# A two-helix minibinder against a MarR family regulator

The target is a MarR family transcriptional regulator from Methanobrevibacter: MKFKSITELPNKELKNTPFEFIILKLSDICIVALNKQFKDLDITLNQANFLIVINTEKSIPQSYISQLLNIHGGSVTKALKRLENKNLVEIFPDPKNKSKNIVKITEKGKEVTKEFVKIINQIEDEIFSEYTNEEKEKLKVTLRELSKKYYELNP

The starting design is a 68-residue minibinder: SSSGSSIFLELTRLLLFLKARFDVAAEAASQGLSEEEARKEPRRFLENIVKFVELWEKFFKEVKEEEQ

Computed backbone of the complex, before any changes:
């Protein structure tokens, strides 16, 4: 399904459009735009999500990644292999169970993850350059309040 | 003041909670579960989302502190 940009909707149509639909559409558009900005890092937003989970002082079980990201294990294995091929992570058999893997981030992986965050901060600064600090704080509070409401809908 | 939370992180949290609502409902419907029964399964999904966003929050803070 293809959407027109949310910026192309008249304001009165926004009032009658379900909020959840608007947010899900915005998410799709943002992911595409953000991945274009990360081209020079040679990773995608999805790959950065994997790296942030692995970016700990210890190695972690591959199954933890599947659980935390709510992703099928076969898809995690494929994603980790791509990251390993880029020298961003290392994959080892679990000493306690050879049929399972543990994963550790490399120094290159840590550096790439840090640069990813810097790019996100730069993009946010550019997008909100016309906003005051007070306006940005109010937006953060509003988004957090909405997040709490949606969390509570899922007891 | 802005205590280390970014608009990106707040939006990400919202999107993940919203998406989890749809994903859990869709999976329960495919299994024939009632909405009440489906609600009992999503607690682990939501707890995992909270942990995931906390990892991002921690790292954003670390990067910010290094730049000072």
């Amino acid at each position: 399904m293809k959407f027109k940009s949310i910026t192309e909707l008249p304001n009165k149509e926004l009032k009658n459009t379900p909020f959840e639909f608007i947010i899900l559409k915005l998410s799709d558009i943002c992911i595409v735009a953000l991945n274009k900005q990360f081209k020079d890092l040679d990773i995608t937003l999805n790959q950065a999500n994997f790296l942030i989970v692995i970016n700990t002082e210890k190695s972690i079980p591959q199954s933890y990644i599947s659980q935390l990201l709510n992703i099928h294990g076969g898809s995690v294995t494929k994603a980790l292999k791509r990251l390993e091929n880029k020298n961003l992570v290392e994959i080892f058999p679990d000493p306690k169970n050879k049929s399972k893997n543990i994963v550790k981030i490399t120094e290159k992986g840590k550096e790439v993850t840090k640069e990813f965050v810097k790019i996100i901060n730069q993009i946010e600064d550019e997008i909100f350059s016309e906003y005051t600090n007070e306006e940005k704080e109010k937006l953060k509070v509003t988004l957090r309040e909405l997040s709490k409401k949606y969390y509570e809908l899922n007891p | 003041s802005s205590s280390g939370s970014s608009i990106f992180l707040e939006l990400t949290r919202l999107l993940l909670f919203l998406k989890a609502r749809f994903d859990v409902a869709a999976e329960a419907a495919s299994q024939g579960l009632s909405e009440e029964e489906a609600r009992k399964e999503p607690r682990r999904f939501l707890e995992n989302i909270v942990k995931f966003v906390e990892l991002w929050e921690k790292f954003f803070k670390e990067v910010k502190e290094e730049e000072q």

The site is mostly helical. Binder helix 1 lies against target residues including Ile23, Phe128, Leu143 and Tyr150, with the target's charged Glu124, Lys140 and Arg144 around its beginning. Helix 2 runs from the target's terminal Pro155, past its Leu68, to a patch around its Ile52 and Val117.

All structures and binding effects described here are computed, not measured. Each mutant is built on the best design so far and compared with it, and mutations always refer to the binder.

## Helix 2 beside target Tyr151

The mutation p.Val50Gly is computed to be unfavorable. Binder Val50 only grazes target Tyr151, yet the mutant cannot be placed on the target with confidence. So small a contact hardly explains this; more plausibly, flexible glycine destabilizes the middle of helix 2.

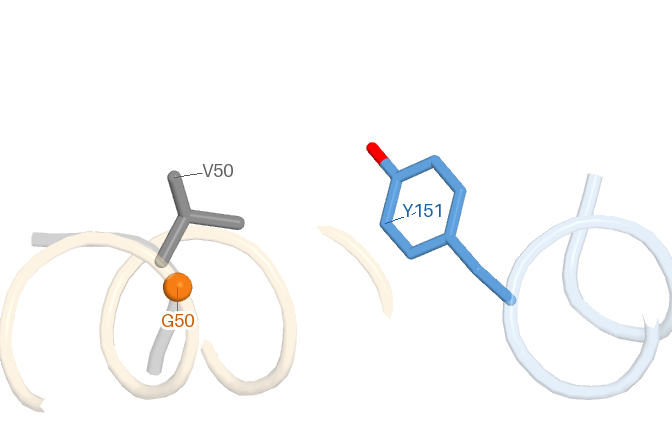
The p.Val50Gly site beside target Tyr151, with the old side chain in gray, the new residue in orange and the target in blue. Dashes in these pictures mark polar contacts in a single prediction; the text counts only contacts that most of the models share.

## The contact face of helix 1

With p.Ile7His, the design ranks worse. Binder Ile7 nestles among target Glu124, Phe128, Lys136, Leu139 and Lys140, while the histidine mutant has no reliable bound model. A flat, polar ring probably suits this pocket less well than a branched hydrocarbon, since even the lysines offer nonpolar stems to pack against.

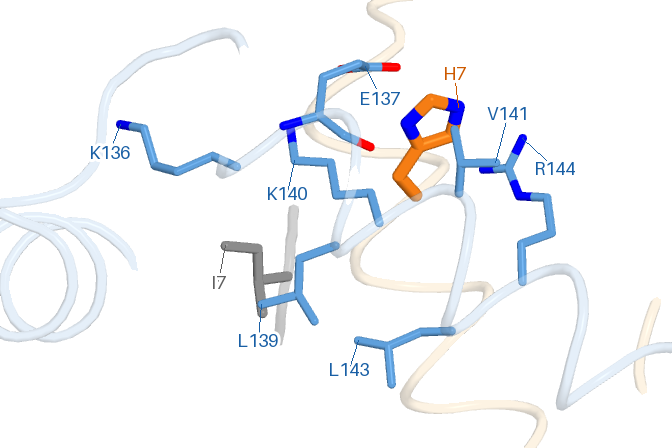
The p.Ile7His mutant laid onto the earlier pose, near target Lys136, Leu139 and Lys140.

The pair p.Glu10Asp and p.Leu18Lys is disfavored by the calculation. Binder Glu10 forms a salt bridge with target Arg144, and binder Leu18 rests against target Glu20, Ile23, Leu24 and Tyr150. The mutant's placement is uncertain. Shortening the acid could strain the salt bridge, and lysine brings charge to a largely nonpolar patch, so either could be responsible.

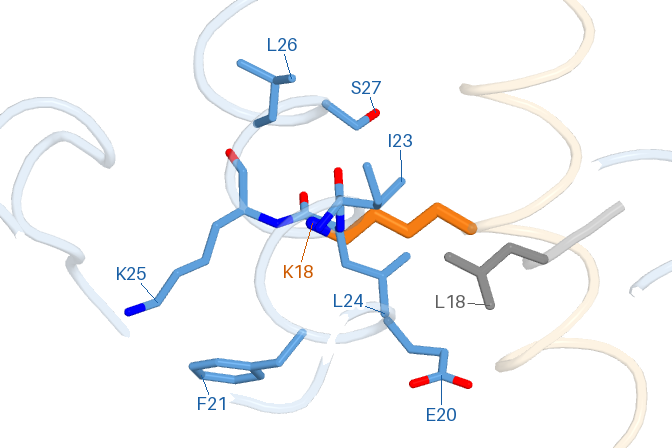
The p.Leu18Lys change laid onto the earlier pose, near target Glu20, Ile23 and Leu24.

Combining p.Phe8Tyr with p.Arg21Val is expected to hurt. Binder Phe8 leans on target Ile120, while binder Arg21 just brushes target Leu153 and Asn154. One mutation adds a hydroxyl, and the other swaps a long, charged side chain for a poorer helix former. No trustworthy complex emerges to show which matters.

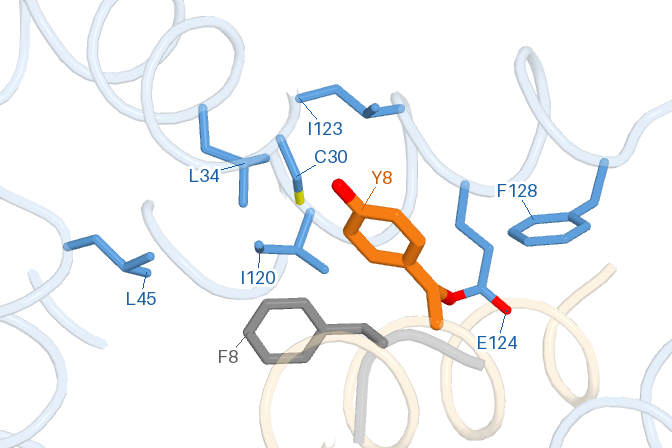
The p.Phe8Tyr change among target Cys30, Leu34, Ile120 and Glu124.

Together, p.Phe17Leu and p.Leu18Gln leave the ranking about the same. Binder Leu17 keeps the phenylalanine's contacts with target Ser147 and Tyr151, but binder Gln18 retains only target Tyr150. Binder Arg21 also settles against that tyrosine, perhaps compensating, while helix 2 loses some packing. Neither mutation is kept.

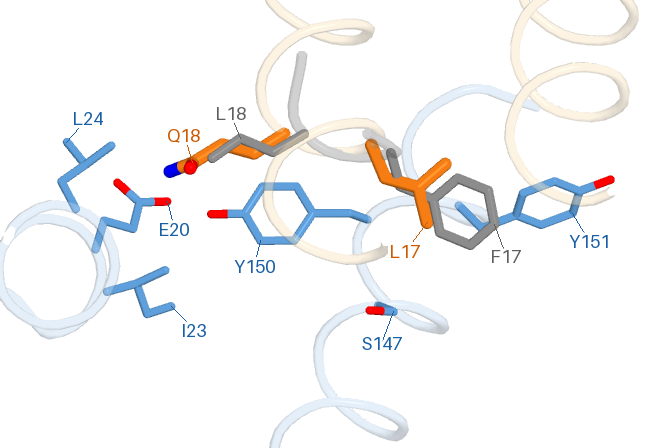
The p.Phe17Leu and p.Leu18Gln changes with target Ile23, Ser147, Tyr150 and Tyr151.

## The two ends of the binder

The predicted effect of p.Glu66Ser is neutral. Binder Glu66, near the end of helix 2, pairs with target Lys114, whereas serine finds no lasting partner. Salt bridges at an interface's edge often contribute little because water competes for both charges, which may be the case here.

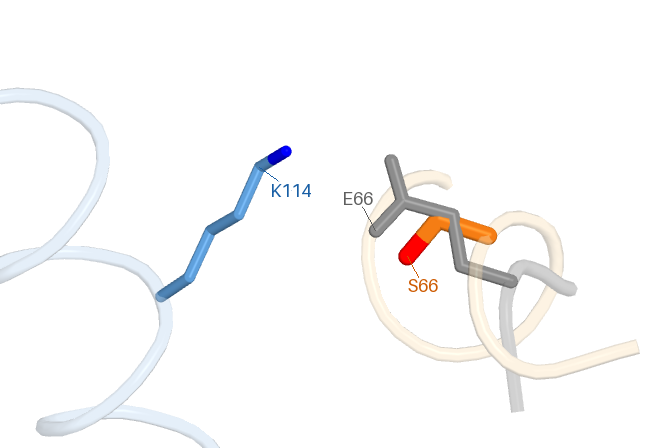
The p.Glu66Ser change beside target Lys114.

For p.Ser6Lys, the predicted effect is negative. Binder Ser6 sits in the loop just before helix 1, in glancing contact with target Glu124 and Lys140. With a long, positive lysine there, no dependable binding position is found.

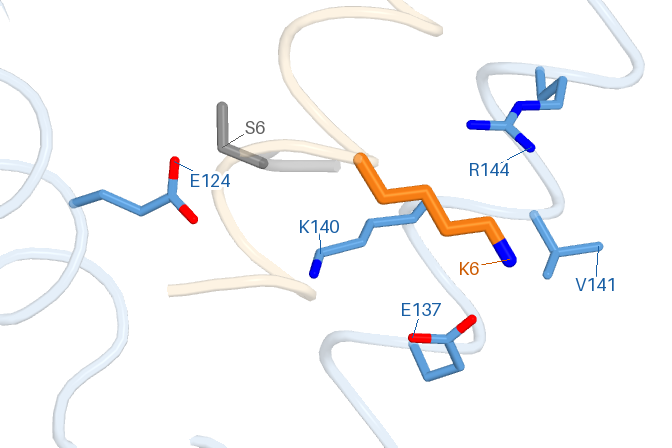
The p.Ser6Lys mutant laid onto the earlier pose, near target Glu124, Lys140 and Arg144.

The opposite charge, p.Ser6Asp, ranks worse too, and again leaves the complex uncertain. Since both charges are disfavored, simple repulsion is an incomplete explanation. A small, neutral residue may fit best beside the target's mixed charges, or help shape the start of the helix. The starting design remains the best so far.

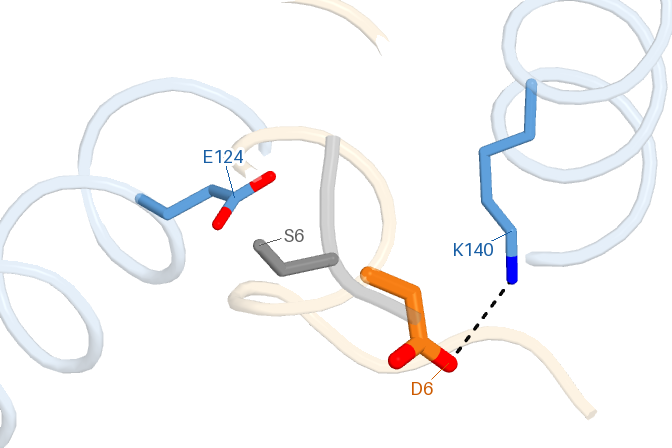
The p.Ser6Asp change with target Glu124 and Lys140.

## Helix 2 around target Ile52

The mutation p.Phe59Val is computed to be favorable. Valine keeps the phenylalanine's contacts with target Ile52, Thr113 and Val117, giving up target Lys114. Nearby, binder Trp56 gains packing against target Asn49 and Ile120, although binder Phe52 and Glu67 lose their respective contacts with target Ile52 and Lys118. The smaller side chain may let the tryptophan seat more fully. This mutation is carried forward.

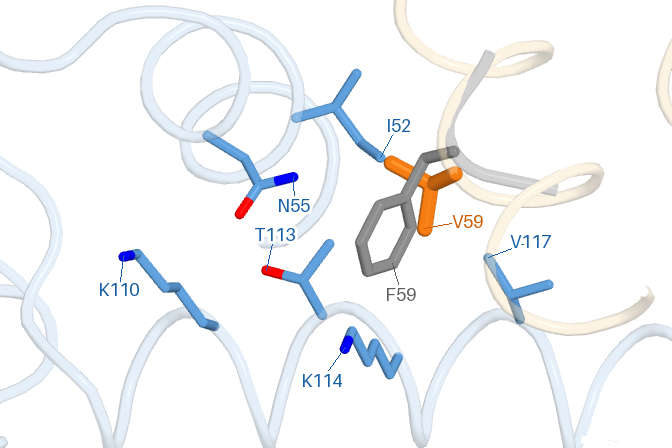
The p.Phe59Val change among target Ile52, Thr113, Lys114 and Val117.

Adding p.Leu55Val and p.Val59Gln is disfavored by the calculation. Binder Val55 still meets target Val53 and Thr56 and adds Ile52. Binder Gln59 hydrogen-bonds to target Asn55 and Thr56 but leaves target Thr113 and Val117, and binder Trp56 and Val63 also lose packing. The new polar bonds may not repay the lost nonpolar contact, though the two mutations cannot be separated.

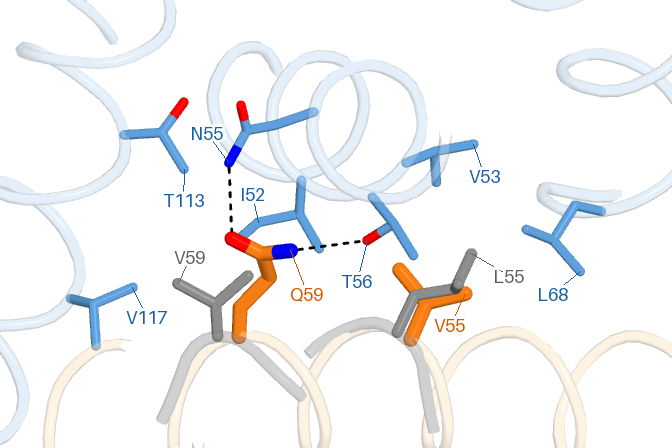
The p.Leu55Val and p.Val59Gln changes with target Ile52, Asn55, Thr56 and Val117.

On its own, p.Leu55Tyr ranks about level with the best design so far. Tyrosine preserves the contacts with target Val53 and Thr56, reaches target Leu68, and hydrogen-bonds to target Glu57 and Tyr64. The cost of stripping water from these polar groups may cancel the gain. Leucine stays.

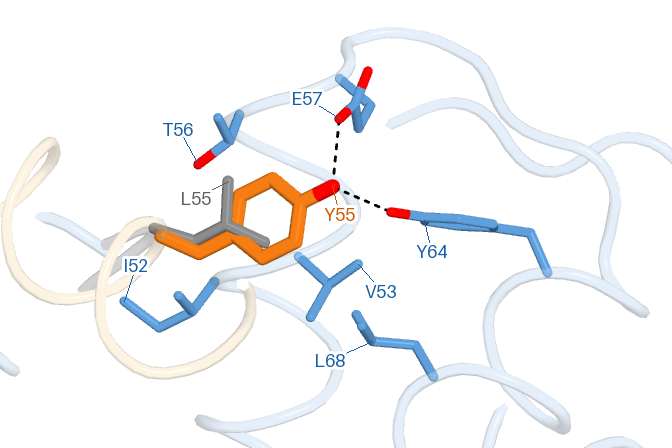
The p.Leu55Tyr change with target Val53, Thr56, Glu57, Tyr64 and Leu68.

## Around target Leu24 and Asn70

Reversing a charge with p.Asp23Lys makes no appreciable predicted difference. Neither side chain at this helix 1 position holds a steady contact with the target, so the charge probably matters little. The mutation is not retained.

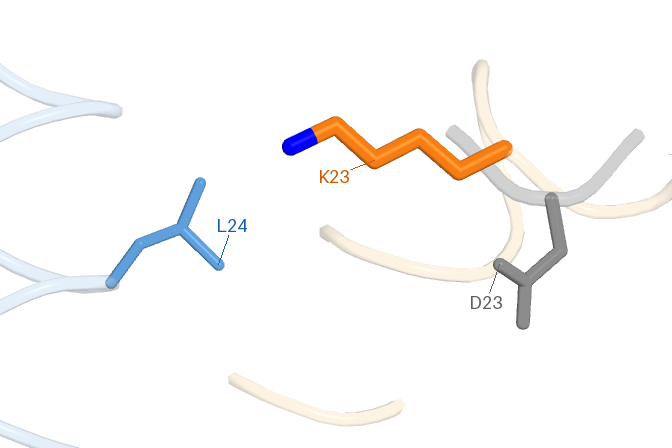
The p.Asp23Lys change, shown with target Leu24.

The double mutant p.Leu15Ala and p.Phe45Arg ranks better. On helix 1, binder Leu15 rests against target Ser27, while alanine only skims target Ile23, Leu24 and Ser27. On helix 2, binder Arg45 lies against target Asn70, as the phenylalanine does. Elsewhere, some packing is lost, but binder Ser2 gains a hydrogen bond to target Glu137, and binder Arg21 and Arg43 bond to the target backbone at Leu153 and Tyr151. The binder may be settling differently, though neither mutation can be credited alone. Both are carried forward.

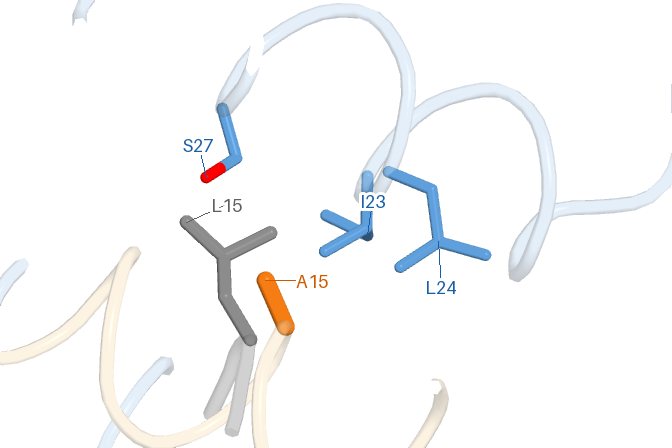
The p.Leu15Ala change facing target Ile23, Leu24 and Ser27.

## Helix 2 and the target's C-terminal end

Pairing p.Val50Thr with p.Glu67Gly is computed to be roughly neutral. In the best design so far, binder Val50 packs against target Tyr151, and threonine loosens that contact. Binder Gly67 gives up a faint touch on target Lys118. Glycine is presumably easier to accommodate at a helix's tip than in its middle. Neither mutation is kept.

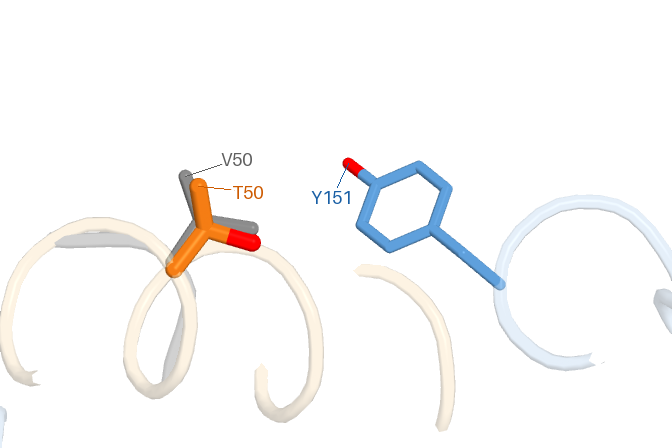
The p.Val50Thr change beside target Tyr151.

For p.Pro42Leu with p.Val50Glu, the predicted effect is strongly positive. Binder Leu42 contacts target Pro155 just as the proline does, and binder Glu50 has less contact with target Tyr151 than valine. Binder Arg39 gains packing on target Pro155 and binder Arg44 bonds to target Asn70, while binder Arg43 loses its backbone partner.

These modest shifts do not explain so large a gain. Proline lacks the backbone hydrogen that a helix uses, and glutamate forms helices more readily than valine, so either mutation, or both, may steady helix 2. Both are carried forward.

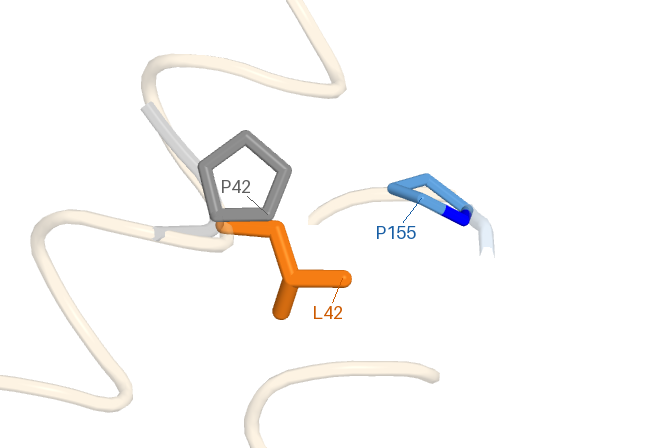
The p.Pro42Leu change beside target Pro155.

## Helix 1 along target Ile120 and Tyr150

With p.Phe8Tyr and p.Glu47Ile, the ranking is essentially unchanged. Binder Tyr8 trades target Cys30 for Leu34, keeping the contact with target Ile120 and the backbone hydrogen bond to target Glu124. Binder residue 47, on helix 2, only grazes target Tyr151 either way. Tyrosine's tolerance here points toward p.Arg21Val as the earlier liability, although the surrounding design differs. Neither mutation is adopted.

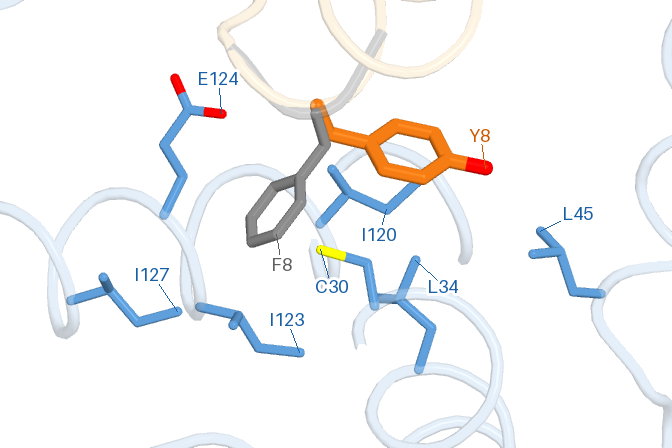
The p.Phe8Tyr change with target Cys30, Leu34, Ile120 and Glu124.

The mutation p.Leu18Val is expected neither to help nor to hurt. Valine keeps the contacts with target Glu20 and Tyr150 and exchanges target Ile23 for Leu24, while binder Ser2 loses a backbone hydrogen bond to target Lys140. This patch seems to accept several uncharged side chains. Leucine stays.

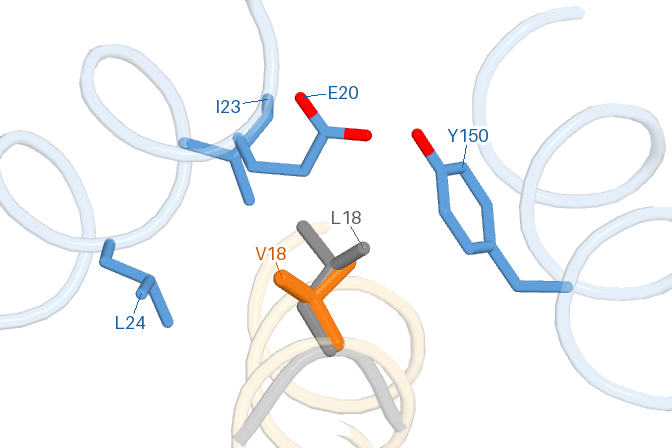
The p.Leu18Val change among target Glu20, Ile23, Leu24 and Tyr150.

## The interface as a whole

The best design overall ranks far better than the start and carries p.Leu15Ala, p.Pro42Leu, p.Phe45Arg, p.Val50Glu and p.Phe59Val. Its interface is predicted with confidence.

Its sequence is: SSSGSSIFLELTRLALFLKARFDVAAEAASQGLSEEEARKELRRRLENIEKFVELWEKVFKEVKEEEQ

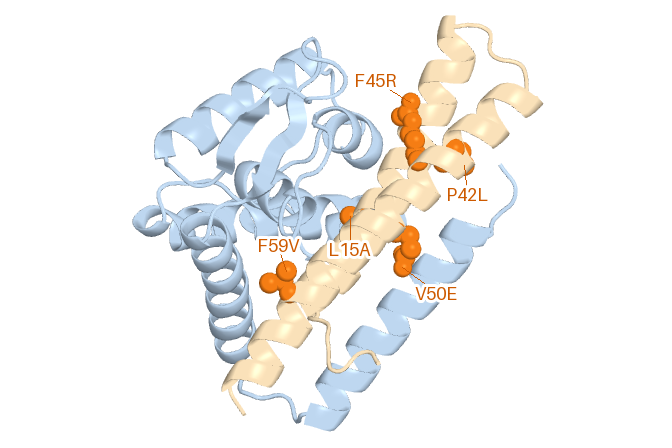
The final complex, with the target in pale blue, the binder in pale orange and side chains that differ from the start as orange spheres.

The predictions favor a nonpolar face on both binder helices. On helix 1, Ile7 fills the pocket by target Phe128, and binder Phe8, Leu11, Leu14, Phe17 and Leu18 extend the packing. On helix 2, binder Phe52, Leu55, Trp56, Val59, Phe60 and Val63 cover the surface around target Ile52 and Val117. At the margins, binder Glu10 pairs with target Arg144, and binder Arg21 bonds to the backbone near the target's end. Several of these positions are never mutated, so their importance is inferred from modelled contacts alone.

In the binder, the calculation prefers a small, neutral residue at 6, a branched hydrocarbon at 7 and a compact hydrophobic side chain at 59. It favors Ala15 with Arg45, and especially the helix-friendly Leu42 with Glu50, each as a pair. It disfavors charge at 6, histidine at 7 and glycine at 50, and, less certainly because they come with other mutations, Asp10, Lys18, Val21, Val55 and Gln59. Extra polar contacts at the rim do not by themselves promise better predicted binding; well-formed helices with closely fitting nonpolar side chains appear to matter more.